Mutational analysis of a minibinder against a Myroides sensor histidine kinase

The target was a sensor histidine kinase from Myroides, possibly a single domain of it.

Target sequence: MIEDLLALQKNQWNTEFLLDYENTVDLEDLPALDKVNTYFIIREAIQNVNKYSQASICKVSFTKEKKNVVIKIKDNGVGFDEGSSRDGMGLHNMNERAIALHSELIIYSKKGMGTELMFKIKIK

Starting minibinder sequence: MKKSKKEKVLESIAENLREDLVEDEGIPPDDIKITKEREGDDLVITIETSSGRRLRPVLRIIN

Modelled complex:
């Protein structure tokens, strides 16, 4: 019984992650703290996809929008409805990192429709 | 000195996921294997435990 559950958990992490990085985006000159906060959010978002989404595909994209880089993490998984409990997803910690970036963490999700997480980084 | 910006970003994401495996699942760093392979035009980074059990997904650059 427990061994069967562990085998199922091992197989749950077959999500393919795609990186779509627009060539005009350059993060090298970001302050070190902004890089840390950015990659923390991406790490937590990917962990949520692996743990909760049951997605087959997740795309992490970096696109330039004037003086911002827009970062999106979008999956084709189960999604969740507004107001559902999201304990364990690290949303509070990710939101704190977005605030430190002077940004806002925006999540679009609906049950059966997958999840998209988005935030922006100001580039100088 | 020839790494593309895409490759640098992918490697940063992979290293952060390695840290997550250590912190979240308690896997010793020496038991985590990161491999980088070319599959056609894609660069693929795979993160696995040393026992061959895959606990994290494959990361793949598109384009």
């Amino acid at each position: 019984m427990i061994e069967d559950l562990l085998a199922l958990q091992k197989n749950q992490w077959n999500t393919e992650f795609l990186l779509d990085y627009e060539n005009t985006v350059d993060l090298e000159d970001l302050p070190a703290l902004d890089k840390v906060n950015t990659y923390f959010i991406i790490r937590e978002a990917i962990q949520n996809v692996n743990k909760y989404s049951q997605a087959s595909i997740c795309k992490v994209s970096f696109t330039k929008e004037k003086k911002n880089v827009v970062i999106k993490i979008k999956d084709n998984g189960v999604g969740f409805d507004e107001g559902s409990s999201r304990d364990g997803m690290g949303l509070h910690n990710m939101n704190e990192r977005a605030i430190a970036l002077h940004s806002e963490l925006i999540i679009y999700s609906k049950k059966g429709m997958g999840t998209e997480l988005m935030f922006k980084i100001k580039i100088k | 000195m020839k790494k593309s910006k895409k490759e640098k970003v992918l490697e940063s994401i992979a290293e952060n996921l390695r840290e997550d495996l250590v912190e979240d699942e308690g896997i010793p760093p020496d038991d985590i294997k990161i491999t980088k392979e070319r599959e056609g035009d894609d660069l693929v980074i795979t993160i696995e435990t040393s026992s061959g059990r895959r606990l994290r997904p494959v990361l793949r650059i598109i384009n």

Every structure and binding outcome described here was predicted computationally rather than measured.

The binder carrying R60F was expected to bind less avidly than the starting design, which served as the current lead. On the binder's third strand, R60 had formed a salt bridge with target E16, rested against L18 and shared backbone hydrogen bonds with F17 and L19. Phenylalanine cannot supply the charge, a plausible cost, although the variant could not be placed reliably on the target.

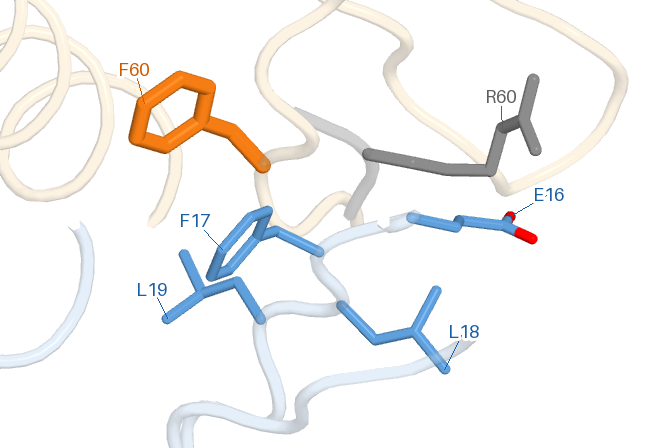
R60F overlaid on the earlier pose, with the old side chain in gray, the new one in orange and target E16, F17, L18 and L19 in blue. Dashes in these pictures mark polar contacts in a single prediction; the text follows the consensus of the predictions, so the two can differ.

Relative to the current lead, L55R seemed to disfavor complex formation in the predictions. L55, also on the third strand, had lain against target W13. No dependable pose emerged, so it could only be inferred that arginine replaced this hydrophobic contact poorly in the starting strand.

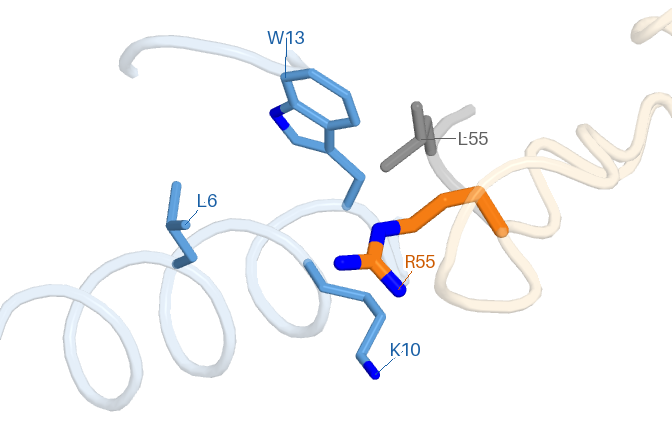
L55R overlaid on the earlier pose, near target L6, K10 and W13.

Together, L10M and R60I were predicted to make the binder less potent. L10, on the first helix, had contacted target L19, while R60I removed the charge facing target E16. The complex was uncertain and neither mutation was isolated, but the result agreed with R60F in suggesting that a hydrophobic residue served position 60 less well than arginine.

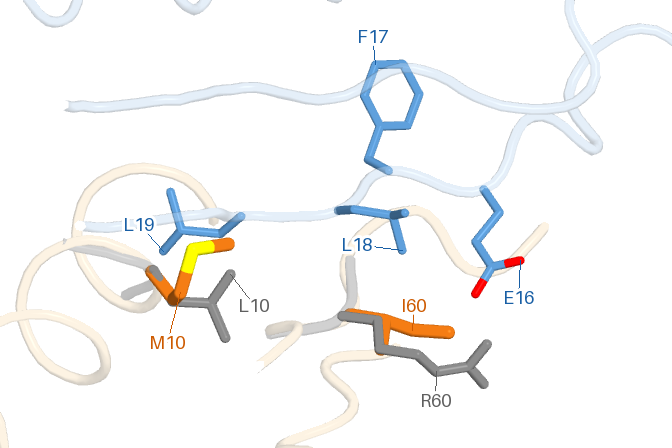
L10M and R60I overlaid on the earlier pose, near target E16, F17, L18 and L19.

The mutation R53F was classified as reducing predicted affinity. R53, in the loop before the third strand, had only grazed target K10. So marginal a contact did not explain why the phenylalanine variant lacked a convincing pose.

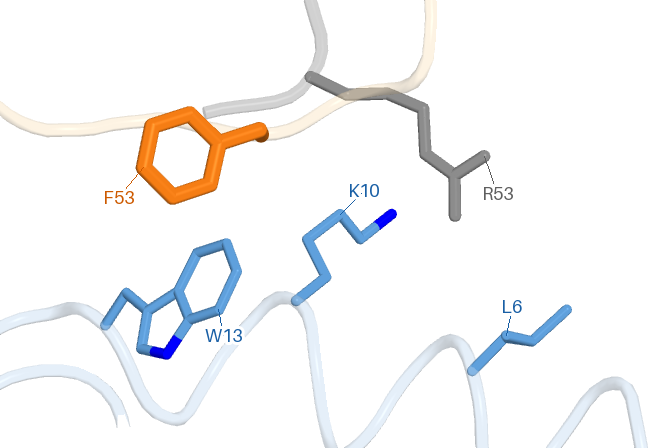
R53F overlaid on the earlier pose, near target L6, K10 and W13.

For R53K, the computed effect on binding was unfavorable. Lysine preserved the positive charge, yet this variant also had no reliable placement, suggesting that charge alone did not account for the behavior of this position. The starting design remained the current lead.

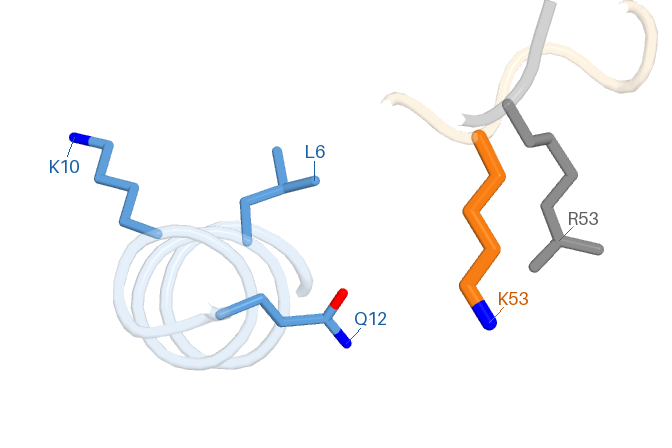
R53K, near target L6, K10 and Q12.

With V58T, the binder was expected to bind more avidly, and this variant became the current lead. On the third strand, V58 had shared a backbone hydrogen bond with target F17, whereas the similarly shaped but more polar threonine made no persistent contact. The salt bridge from binder E19 to target R43 and the contact of binder I62 with target D20 also disappeared. These losses left the improvement unexplained.

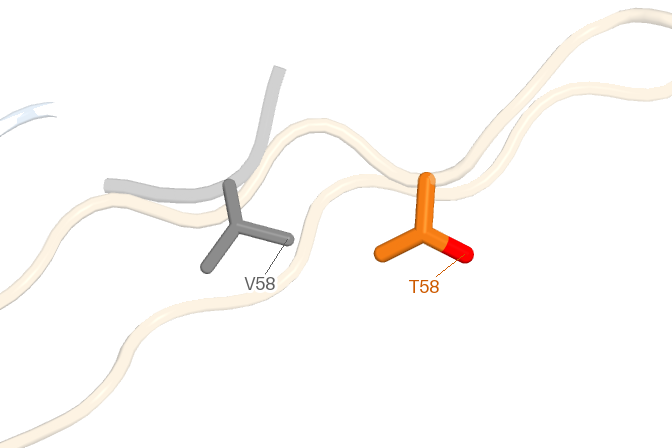
V58T, with the old binder overlaid on the new pose and no target residue near enough to draw.

Relative to the current lead, E48D with L55R appeared to strongly disfavor the modelled complex. Neither E48, on the second strand, nor L55 had held a steady target contact in the V58T background, and the variant gave no trustworthy pose. The contacts therefore offered no reason for the large decline.

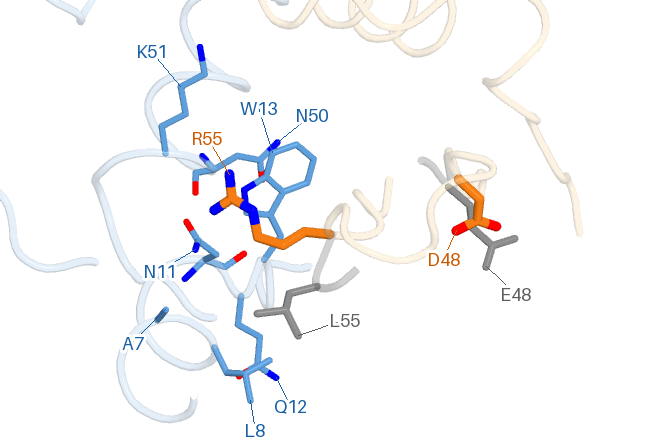
E48D and L55R overlaid on the earlier pose, near target residues including W13, N50 and K51.

The combination of R53P, L55R and P57I was predicted to render the binder far more potent, and all three mutations were carried forward. P57 had made no lasting contact in the preceding lead, but I57 settled against target F17. R55 lay against target K51 despite their like charges, and P53 gave up a faint contact with target N11. Binder E19 and I62 regained their contacts with target R43 and D20, respectively.

Proline lacks a backbone amide hydrogen and fits strands poorly, whereas isoleucine favors them and offers a hydrophobic surface to an aromatic ring. A more regular third strand may thus have accommodated an arginine that had accompanied declines twice before, although no single mutation could be credited.

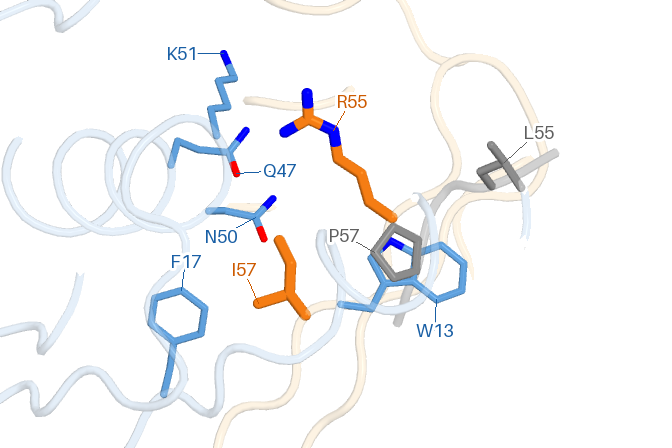
L55R and P57I, with the old binder overlaid on the new pose, near target W13, F17, Q47, N50 and K51.

The pair L21G and R54L was classed as greatly reducing predicted affinity. Glycine removed the light contact of helical L21 with target Q47, and loop position 54 went from brushing target Q9 and W13 to brushing N11 and Q12. Along the helix, binder K5, N16 and L17 lost their contacts with target Y21, Y39 and R43, respectively. Glycine may have destabilized the helix, though its effect could not be separated from that of R54L.

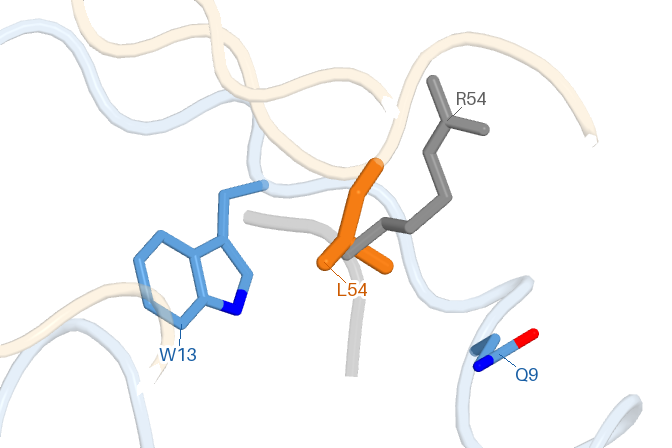
R54L, near target Q9 and W13.

The computed effect of E23T on binding was essentially null, and it was not retained. E23, on the first helix, had only just reached target R43, and the shorter threonine made no steady contact. Elsewhere, gains and losses may have balanced: binder I13 moved from target Y39 and I42 to I46, binder K6 and L17 gained target N23 and F17, and binder S12 left target Y39.

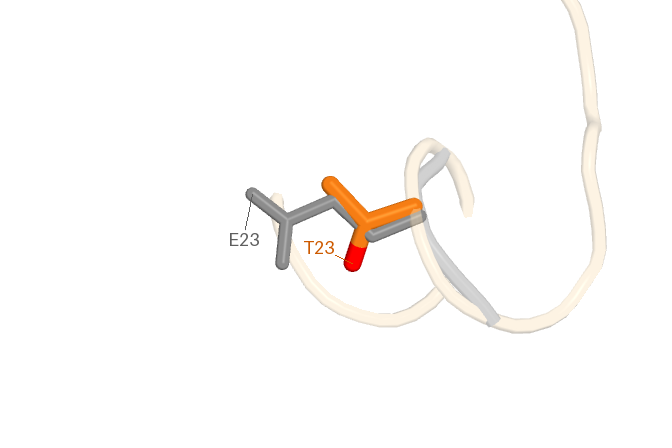
E23T, with the old binder overlaid on the new pose and no target residue near enough to draw.

The K8R variant was expected to bind about as avidly as the current lead and was set aside. Either side chain at this helical position formed a salt bridge with target E28, consistent with their shared charge. Nearby, binder K5 traded its contacts with target Y21 and D26 for a hydrogen bond to the backbone of N23.

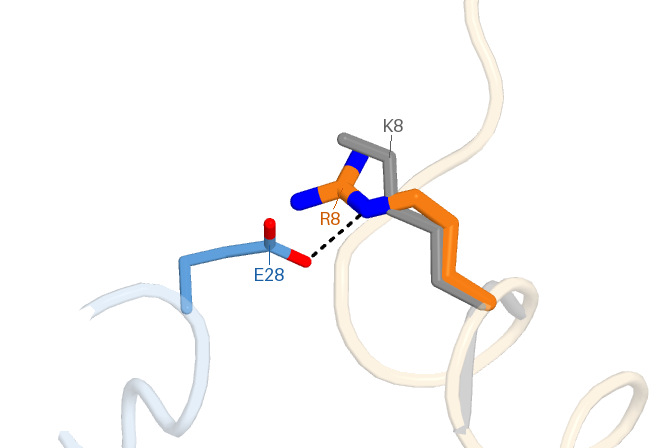
K8R, near target E28.

In the models, R56K seemed to leave complex formation largely unaffected, and the current lead stood. This third-strand residue exchanged glancing contacts with target Q12 and W13 for similar ones with N14 and N50, while binder R55 came away from target K51. Neither basic side chain appeared to contribute much at position 56.

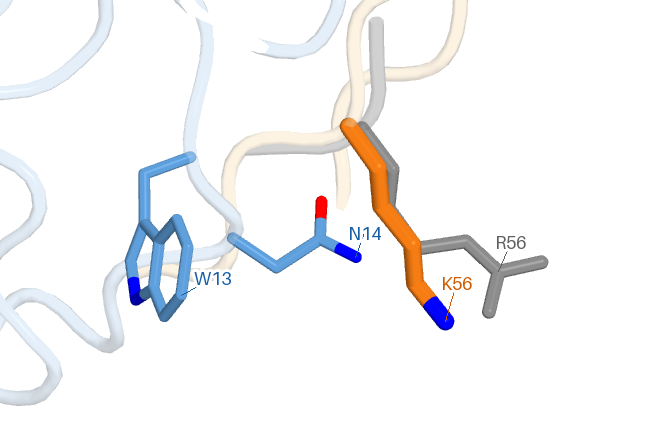
R56K, near target W13 and N14.

N16M was predicted to make the binder more potent and was adopted. On the first helix, N16 had rested against target Y39 and R43, and methionine kept both contacts while also reaching I42. Its longer, nonpolar side chain probably suited this partly hydrophobic face of the target helix better than an amide. Binder I13 shifted from target Y39 and I42 to V60, and binder S12 lost Y39. Binder L17 also met target F17, and binder K6 formed a hydrogen bond with target N23. Since much of this rearrangement had occurred with E23T without benefit, the methionine contact was the likelier cause.

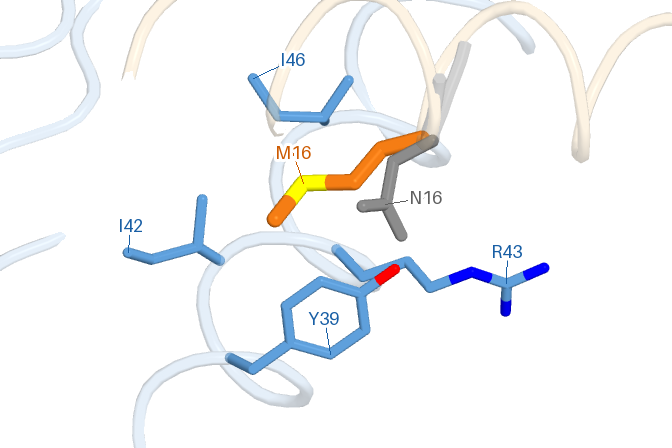
N16M, with the old binder overlaid on the new pose, near target Y39, I42, R43 and I46.

Tested in this new background, E23T was classified as roughly neutral for predicted affinity and was not kept. E23 by then formed a salt bridge with target R43, which threonine scarcely reached. Binder D24 gained a hydrogen bond to target Q47, while binder L17 and D20 lost their contacts with target N50.

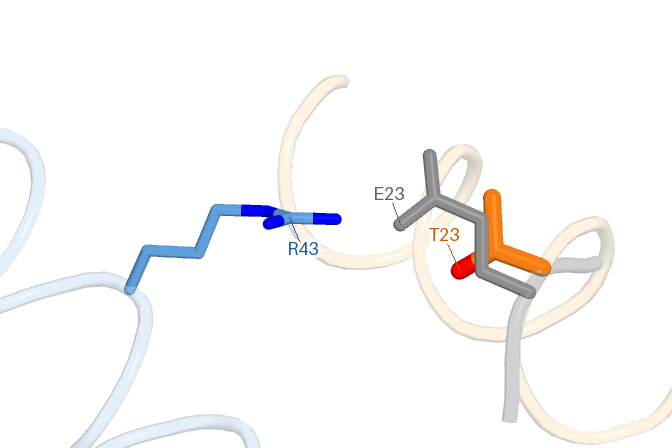
E23T, near target R43.

For E23M, the computed effect on binding was negligible, leaving the current lead unchanged. Methionine abandoned the salt bridge with target R43 without finding another partner, and binder D24 again gained its bond to target Q47. Taken together, the substitutions at position 23 suggested that this bridge was dispensable or readily compensated.

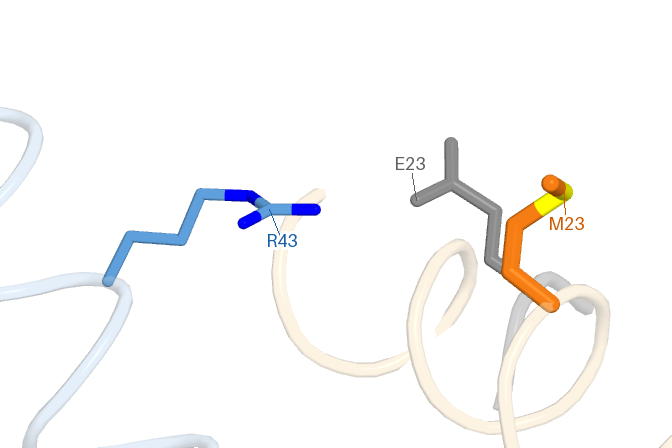
E23M, near target R43.

The binder with K6Q was expected to match the current lead in avidity, and the mutation was not carried forward. Near the start of the helix, glutamine reproduced the contact of lysine with target Y21 and its hydrogen bond to N23, so a long polar side chain apparently sufficed. Added bonds from binder Q6 and K5 to the target backbone at Y21 and N23 brought no clear advantage.

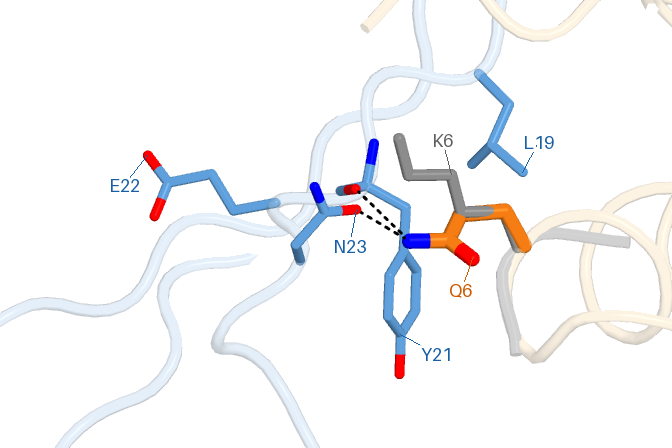
K6Q, near target L19, Y21, E22 and N23.

Relative to the current lead, R54W appeared to leave predicted complex formation about the same and was not adopted. This loop position kept its backbone hydrogen bond with target W13, an interaction that requires no particular side chain. The tryptophan also leaned against target Q12, evidently to little effect.

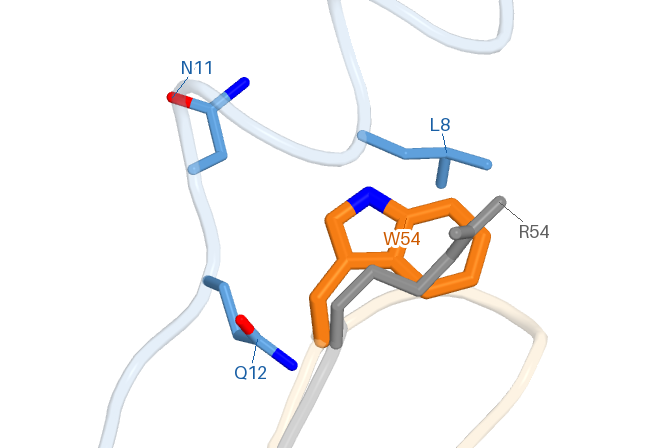
R54W, near target L8, N11 and Q12.

Jointly, L17N and D20S were predicted to render the binder more potent, and both helix mutations were retained. L17 had contacted target F17, I46 and N50, whereas asparagine stayed against F17 and formed a hydrogen bond with N50. Serine gave up the bond that binder D20 had made to N50 but remained against target Q47. Binder D24 exchanged its salt bridge with target K51 for a hydrogen bond to Q47. Compact, neutral polar residues may have suited the amides of this patch, but neither mutation was tested alone.

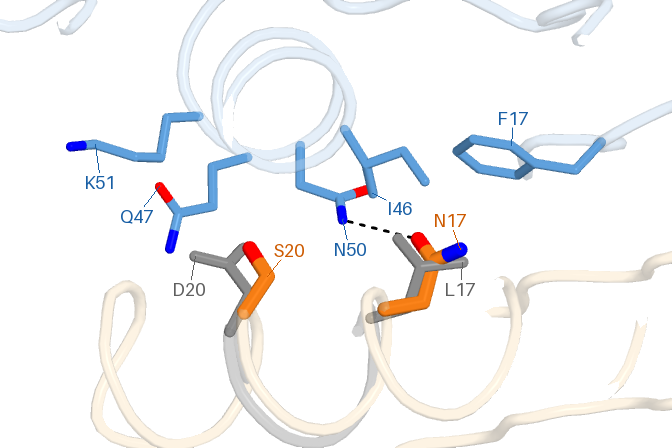
L17N and D20S, near target F17, I46, Q47, N50 and K51.

This variant was the best design overall, with predicted binding far better than that of the starting design. It carried N16M, L17N, D20S, R53P, L55R, P57I and V58T.

Final minibinder sequence: MKKSKKEKVLESIAEMNRESLVEDEGIPPDDIKITKEREGDDLVITIETSSGPRRRITLRIIN

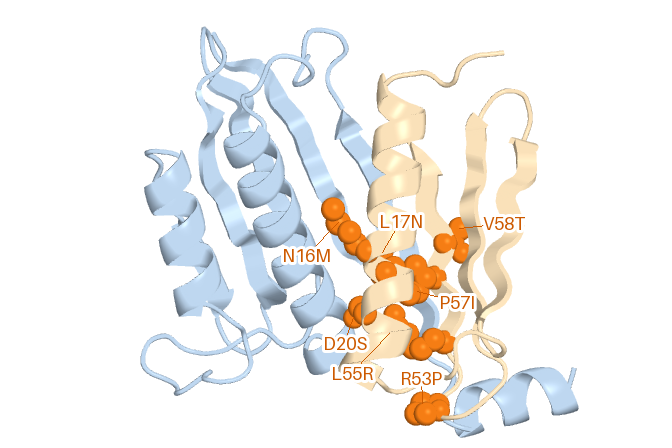
The final complex, with the target in pale blue, the binder in pale orange and side chains that differ from the start as orange spheres.

Overall, the predictions favored a binder that engaged this target with both a strand and a helix. Binder residues 54 to 62 paired their backbone with the target strand from W13 to L19. Hydrophobic side chains at binder positions 57 and 59 covered target F17, and those at 61 and 62 met target L19 and L18. Arginine was preferred at position 60, opposite target E16. Binder R55 ultimately lay against target W13 and formed hydrogen bonds with T15 and N50, but it was favored only when introduced with P53 and I57.

On the helix, the favored design placed nonpolar residues at positions 9, 10 and 13 against target L19, Y21, I46, V60 and F62, and methionine at 16 against target Y39, I42, R43 and I46. Small, neutral polar residues at 17 and 20 faced target N50 and Q47. Binder positions 6, 8, 23 and 56 tolerated the substitutions tried, and 54 tolerated tryptophan. The predictions argued against hydrophobic replacements for R60 and, in the starting background, against phenylalanine or lysine at 53. More tentatively, since these positions changed only alongside others, they also disfavored glycine at helical position 21 and proline at strand position 57.